User: The target is the SAV-6107-like HEPN domain-containing protein from Nocardiopsis.

Target sequence: MTAHHARPERPGRHAQLADMEDQLAGTLRTLVRAFAAHGIHLGAPEARSDVDVFRWQALVWRAADKVAEAHTADGRWWVTVVLQAAAREWVSAATQYTAYSRSGAPWCVRDFAAHAGQVGVMLGRWEARVGPTPEYVV

Starting minibinder: MDEIDKLIEEVLNDDDLDQDEFLKKAHEIYQKAFEELKKSGDEGAFLMIFFDYENKEVIIYDFGGSDDEDEKSVKVRTYTKGEKVKLKLFKKKR

Co-folded model of the target and the binder:
């Protein structure tokens, strides 16, 4: 059942959940660093924990509420709004992870991937605006 | 977007939905909103929609501007059950 459902065991769902957890943990570390650059300190995420998803969901959602009020030194509002959107995408990915663990619905995996991918896109936009390298010009 | 707004309000006001049913309807609304944006042909614009079952809330980020220059604004709309839609506009300061 790995590719063609050869076994009734749950290693496929467990393997998918583990992969989702790794993606959530990786993107969370980047997100936490981005928040810290705006003075919002969430602590250091553990390497991996499926129990921590619920705690971090709440922390990240509250951070998203706060980051729109944080200002850059040059007054560029879109920097904080883009980070806010990244945080909400992370929470949306975590929601799909939880829904998949409950239902096994294949569309949850697809929507998870879309949301997790958008965290990366939004964080890339954030880096382009706050980093020393100018936004892509060519 | 009038149709999308109506669908969002219907989902938020349906007290019989459990979390899985809510998320499935949210998925359907997301797909419909994406198709409508695609049909509009508005290059550079894109939409992010966030559904929150616990708080009965939907938040839409609308990146892109039709008016002056690309990527000059973000409109954020917040739908909360039992409340009027909240609108917030973020524009680049000059």
């Amino acid at each position: 059942m790995t590719a063609h459902h050869a076994r009734p065991e749950r290693p496929g769902r467990h393997a998918q959940l583990a992969d989702m957890e790794d993606q959530l943990a990786g993107t969370l570390r980047t997100l936490v660093r981005a928040f810290a650059a705006h003075g919002i300190h969430l602590g250091a995420p553990e390497a991996r924990s499926d129990v921590d998803v619920f705690r971090w969901q709440a922390l990240v959602w509250r951070a998203a509420d706060k980051v729109a009020e944080a200002h850059t030194a040059d007054g560029r509002w879109w920097v904080t709004v883009v980070l806010q959107a990244a945080a909400r995408e992370w929470v949306s990915a975590a929601t799909q992870y939880t829904a998949y663990s409950r239902s096994g619905a294949p569309w949850c995996v697809r929507d998870f991937a879309a949301h997790a991918g958008q965290v990366g896109v939004m964080l890339g936009r954030w880096e382009a605006r706050v980093g020393p390298t100018p936004e892509y010009v060519v | 977007m009038d149709e999308i707004d109506k669908l969002i309000e219907e989902v938020l006001n349906d007290d019989d939905l459990d979390q899985d049913e809510f998320l499935k309807k949210a998925h359907e609304i997301y797909q419909k909103a994406f198709e409508e944006l695609k049909k509009s042909g508005d290059e550079g614009a894109f939409l992010m929609i966030f559904f929150d079952y616990e708080n009965k809330e939907v938040i839409i980020y609308d990146f892109g501007g039709s008016d002056d220059e690309d990527e000059k604004s973000v409109k954020v709309r917040t739908y909360t059950k039992g409340e009027k839609v909240k609108l917030k506009l973020f524009k680049k300061k000059r």

Expert: All structures and effects on binding here are computed, reflecting how a structure prediction model judges the interface, and none is measured.

User: The first step is L23->R/K91->F. Binder L23, in helix 2, rests against target T95, Q96 and W107, while K91, in strand 4, hydrogen-bonds through its backbone to target W77. What happens?

Expert: The modelled interaction gets much weaker, and the binder has no reliable placement. Arginine may suit leucine's partly hydrophobic site poorly, but either substitution could be responsible.

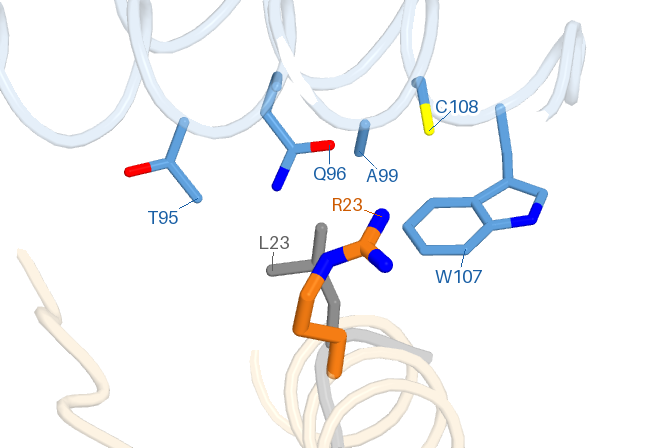
L23->R near target T95, Q96 and W107, with the old side chain gray, the new one orange and target residues blue. Throughout, dashed lines are the polar contacts of just the one model drawn; only those that persist from model to model count as bonds in the text.

User: What about K72->F/V74->Y in strand 3? K72 grazes target W77, and V74 sits against target W77 and V81.

Expert: This ranks far lower, with no dependable binding position. Two aromatic rings may be too bulky here.

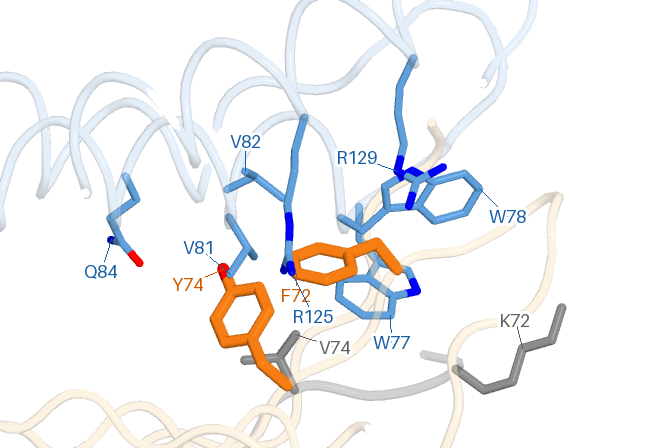
K72->F/V74->Y laid onto the earlier pose, near target W77, W78 and V81.

User: And I49->V, in strand 1? I49 has no consistent target contact.

Expert: Predicted affinity decreases and the docking becomes uncertain. The contacts don't explain why.

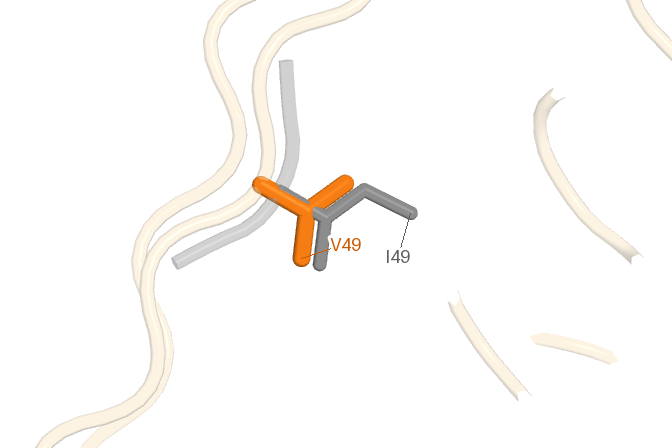
I49->V, with no target residue near enough to draw.

User: Next is L23->F/Y61->Q. Binder Y61, in strand 2, lies against target V81, Q84, A85 and R88, hydrogen-bonding to Q84 and R88.

Expert: The pair is computed to be strongly unfavorable, leaving no trustworthy pose. Glutamine gives up the ring covering that patch, though F23 could also be the cause.

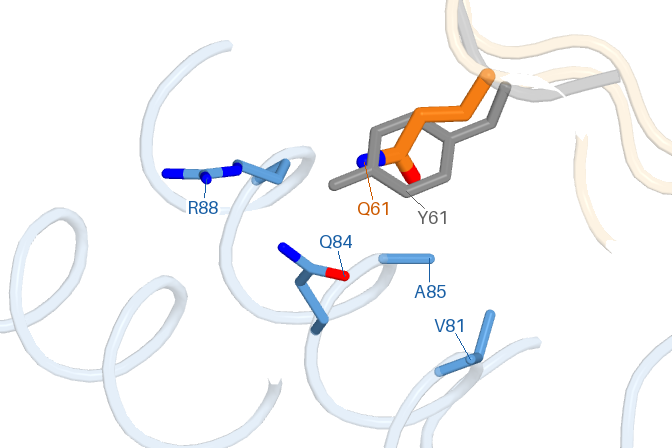
Y61->Q beside target V81, Q84, A85 and R88.

User: How does L23->F/K24->F/F50->W fare? Binder L23 and K24 both touch target W107, and F50, in strand 1, meets target R88 and E89.

Expert: It is predicted to destabilize the complex greatly, and no clear pose emerges. Crowding by the larger rings is plausible. The starting design remains the baseline.

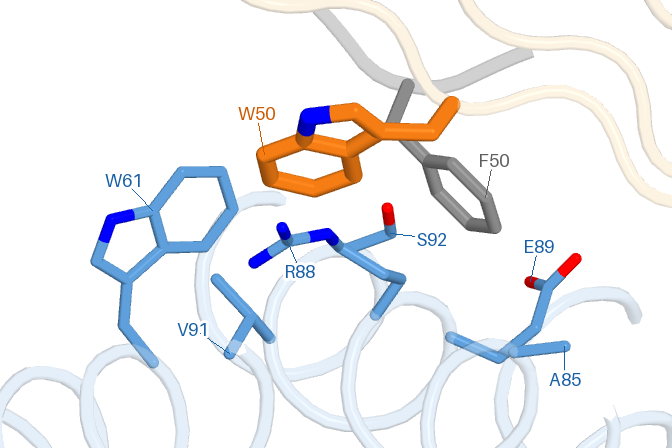
F50->W near target W61, R88 and E89.

User: What does Y61->F/K72->E do? It removes the hydroxyl that can bond to target Q84 and R88, and reverses a charge near target W77.

Expert: Predicted affinity increases greatly, making this the baseline. F61 keeps target V81, Q84 and A85, while E72 brushes target G131, P132 and T133. The binder shifts, bringing its F34, L37 and F46 onto target V138, Y136 and P134, respectively. A purely nonpolar ring may seat better, but this step cannot apportion credit.

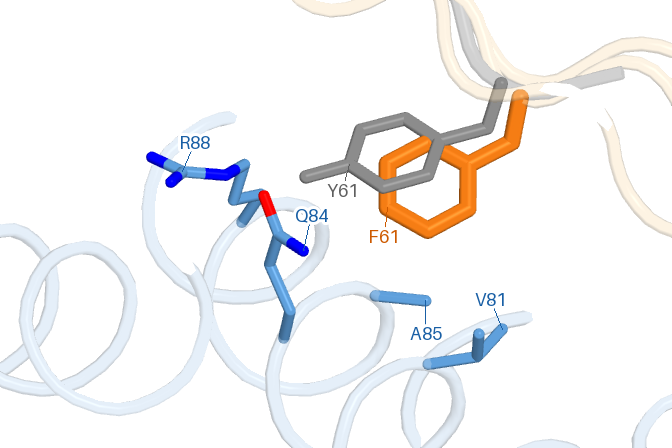
Y61->F beside target V81, Q84, A85 and R88.

User: Then F34->L, in helix 2, where F34 now lies against target Y136 and V138?

Expert: The modelled interaction gets far weaker. L34 makes no lasting contact, and as the binder moves, its L37 and F46 also leave the target's tail. Leucine probably lacks the reach to hold this arrangement.

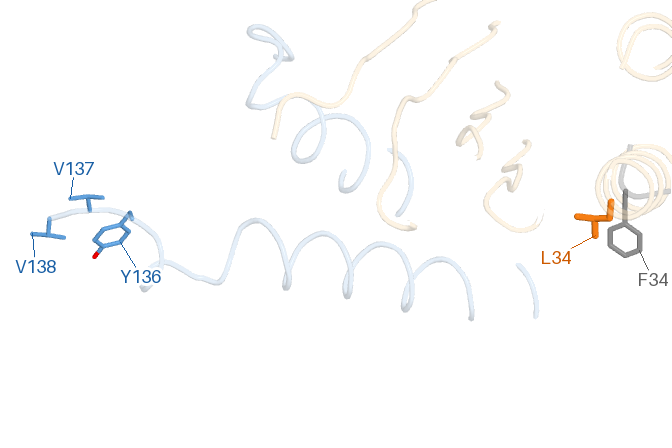
F34->L near target Y136, V137 and V138.

User: What about M48->P? This loop methionine touches target M122.

Expert: It ranks higher and becomes the baseline. P48 contacts target E89 as well as M122. The pose shifts again: binder F34 and L37 give up contacts with target V138 and Y136, while binder Y30 gains target D111, A114 and a hydrogen bond to H115. Proline may stiffen the loop in a useful shape.

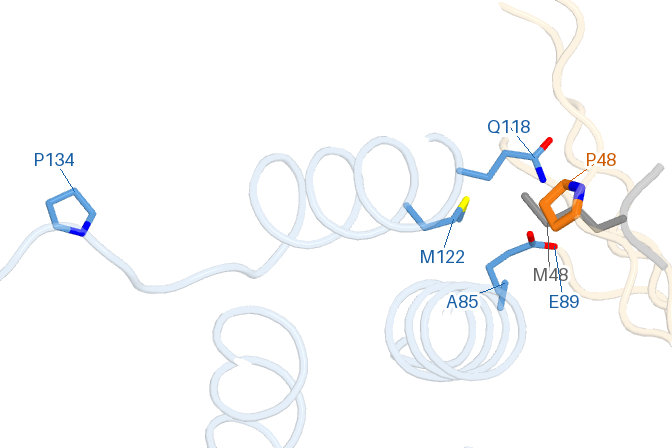
M48->P near target A85, E89, Q118 and M122.

User: Next comes A26->K/Y30->R/L87->V. Binder Y30 has those contacts, while A26, also in helix 2, and L87, in strand 4, have no steady ones.

Expert: The combination is computed to be unfavorable. K26 forms a salt bridge with target D111 and a hydrogen bond to H115, but R30 touches only target H115, and V87 stays clear. Losing tyrosine's broad contact may outweigh the added charge pairing.

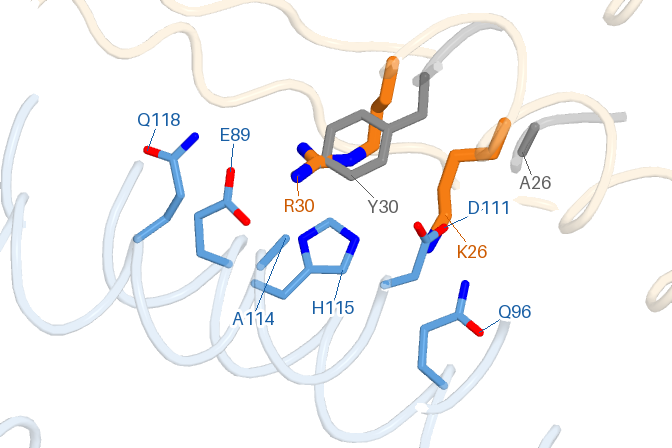
A26->K/Y30->R near target D111, A114 and H115.

User: And K24->A/F90->L? Binder K24 leans on target W107, and F90, in strand 4, on target H71, W77 and V81.

Expert: Predicted affinity decreases sharply. A24 loses the target, L90 keeps only target W77 and V81, and binder L23 and Y30 lose target W107 and D111, respectively. Both substitutions shorten side chains beside tryptophans, so reduced packing is a likely cause.

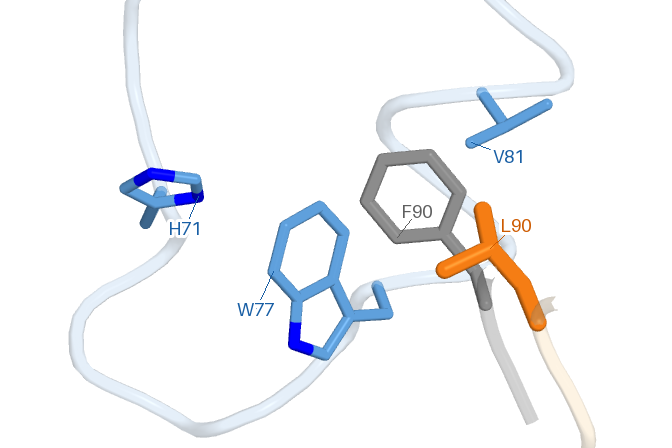
F90->L beside target H71, W77 and V81.

User: What does I49->V do on this baseline, where the backbone of I49 hydrogen-bonds to target E89?

Expert: The ranking is essentially unchanged, so the baseline keeps I49. Valine preserves the bond, as expected for a main-chain contact. Compared with the earlier attempt, this shows that a substitution's effect can depend on the surrounding design.

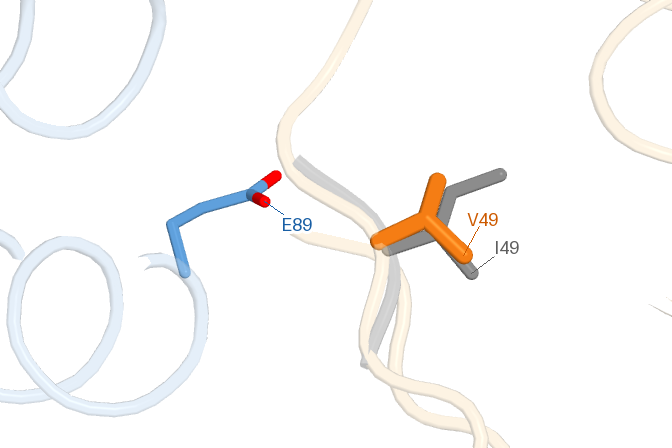
I49->V beside target E89.

User: How about F61->Y alone? F61 covers target V81, Q84 and A85.

Expert: It is predicted to destabilize the complex considerably, even though Y61 regains hydrogen bonds to target Q84 and R88. Those bonds may not repay the cost of stripping water from the hydroxyl. This isolates a preference for phenylalanine and suggests it contributed to the earlier gain.

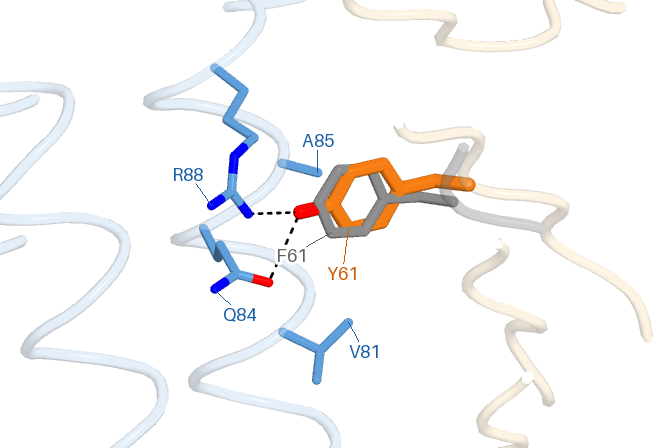
F61->Y beside target V81, Q84, A85 and R88.

User: And Y30->R by itself, replacing the ring against target D111, A114 and H115?

Expert: That ranks far lower, with no settled pose. Tyrosine's flat surface seems to fit better than a flexible, charged chain, and this substitution could account for the drop alongside K26 and V87.

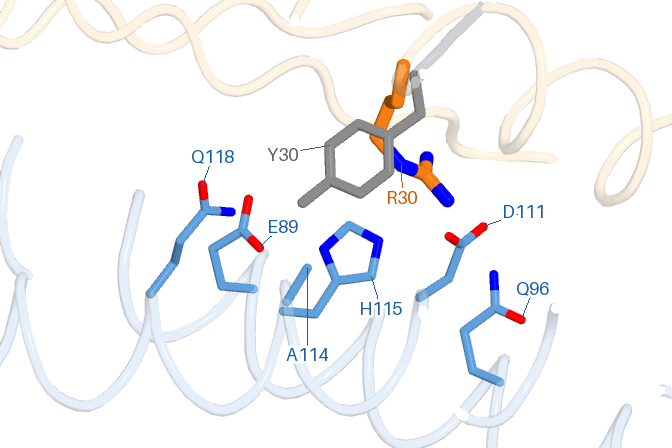
Y30->R laid onto the earlier pose, near target D111, A114 and H115.

User: Next is A26->K/L47->P/K91->R. Binder A26 has no regular contact, loop residue L47 grazes target Q118, and the backbone of K91 bonds to target W77.

Expert: The modelled interaction gets stronger, and all three substitutions enter the baseline. K26 lies against target H115 and hydrogen-bonds to it. P47 lightly touches target E89 and Q118, and R91 only brushes target W77. Binder P48 gains target A85, while Y30 loses target D111. The new bond or a stiffer loop may help, but neither is isolated.

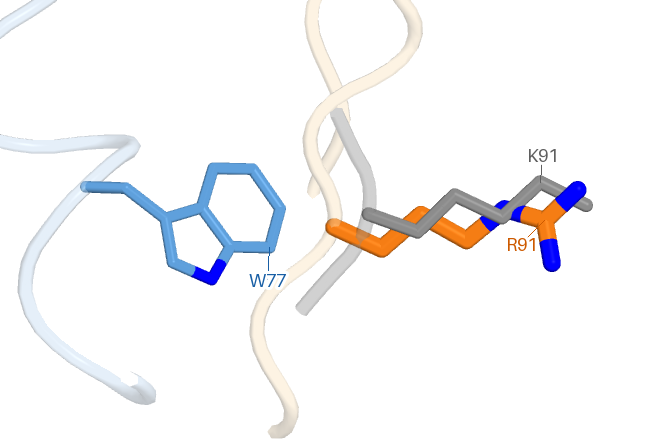
K91->R beside target W77.

User: What about R91->L, given that slight contact with target W77?

Expert: It is computed to be highly unfavorable. L91 has no stable contact, and the binder shifts, pulling its L23 off target T95 and Q96. A long, charged side chain may help position strand 4, consistent with the earlier F91 variant, but the local contact hardly explains so large an effect.

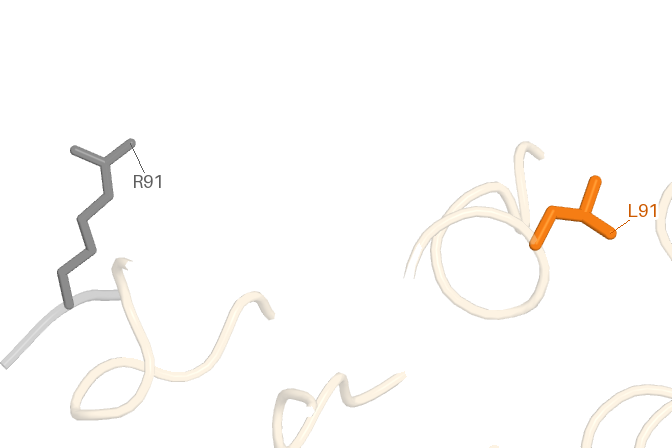
R91->L, with the old binder laid onto the new pose and no target residue near enough to draw.

User: How does L23->M/I49->Y/I59->Q do? Binder L23 meets target T95, Q96 and W107, the I49 backbone bonds to target E89, and I59, in strand 2, rests on target R88.

Expert: Predicted affinity decreases substantially. M23 retains only target T95, Q59 merely skims target Q84 and R88, and Y49 keeps the backbone bond. Lost nonpolar packing at 23 and 59 is a plausible reason, though the individual effects are unknown.

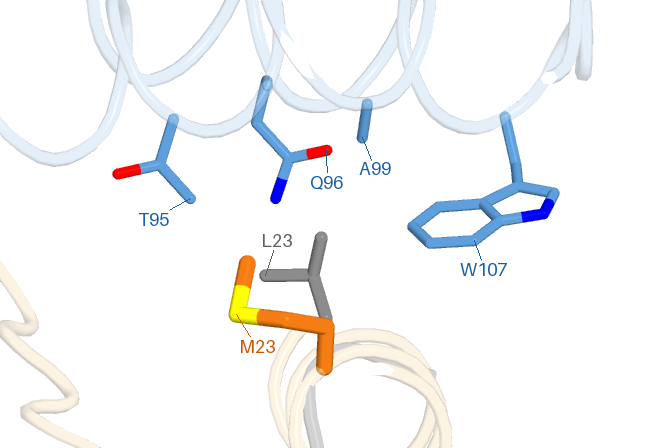
L23->M near target T95, Q96, A99 and W107.

User: And P47->N? Binder P47 lightly touches target E89 and Q118.

Expert: This ranks lower, so proline stays. N47 grazes only target Q118. With so little contact involved, proline's advantage probably lies in restraining the loop.

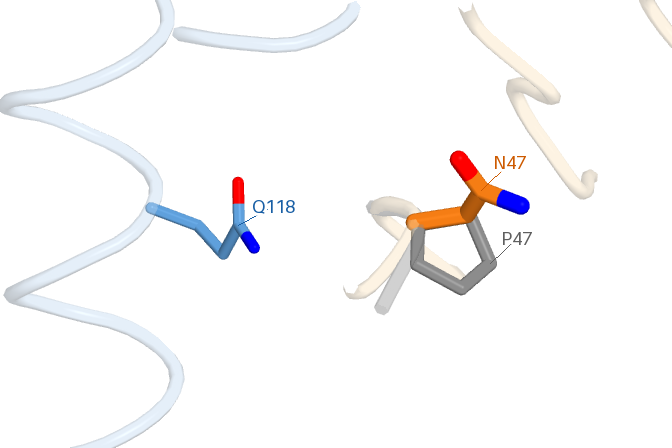
P47->N beside target Q118.

User: Which design is best overall?

Expert: The one carrying A26->K/L47->P/M48->P/Y61->F/K72->E/K91->R ranks far higher than the start and has a confidently predicted interface.

Its sequence: MDEIDKLIEEVLNDDDLDQDEFLKKKHEIYQKAFEELKKSGDEGAFPPIFFDYENKEVIIFDFGGSDDEDEESVKVRTYTKGEKVKLKLFRKKR

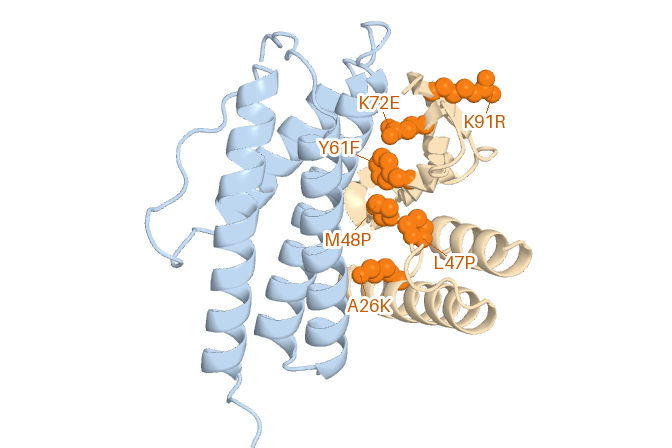
The whole final complex, with the target pale blue, the binder pale orange and side chains that differ from the start as orange spheres.

User: What does this target want from a binder?

Expert: The predictions favor close packing along its helices. The clearest preferences, tested singly, are binder F61 against target V81, Q84, A85 and R88, Y30 against target H115, prolines at 47 and 48 near target E89 and Q118, and arginine over leucine at 91.

Steps with several substitutions suggest, less firmly, keeping binder L23 and K24 at target W107, F50 and I59 at target R88, V74 at target V81, and F90 at target W77. In the final model, binder K26 and H27 hydrogen-bond to target H115 and D111, while binder D20 and E72 form salt bridges with target R102 and R129. None of those bonds is tested alone.

The predictions argue against a hydroxyl at 61, arginine at 30, a more flexible loop and, tentatively, either enlarging or trimming the side chains that already fit. Extra hydrogen bonds do not guarantee higher predicted affinity.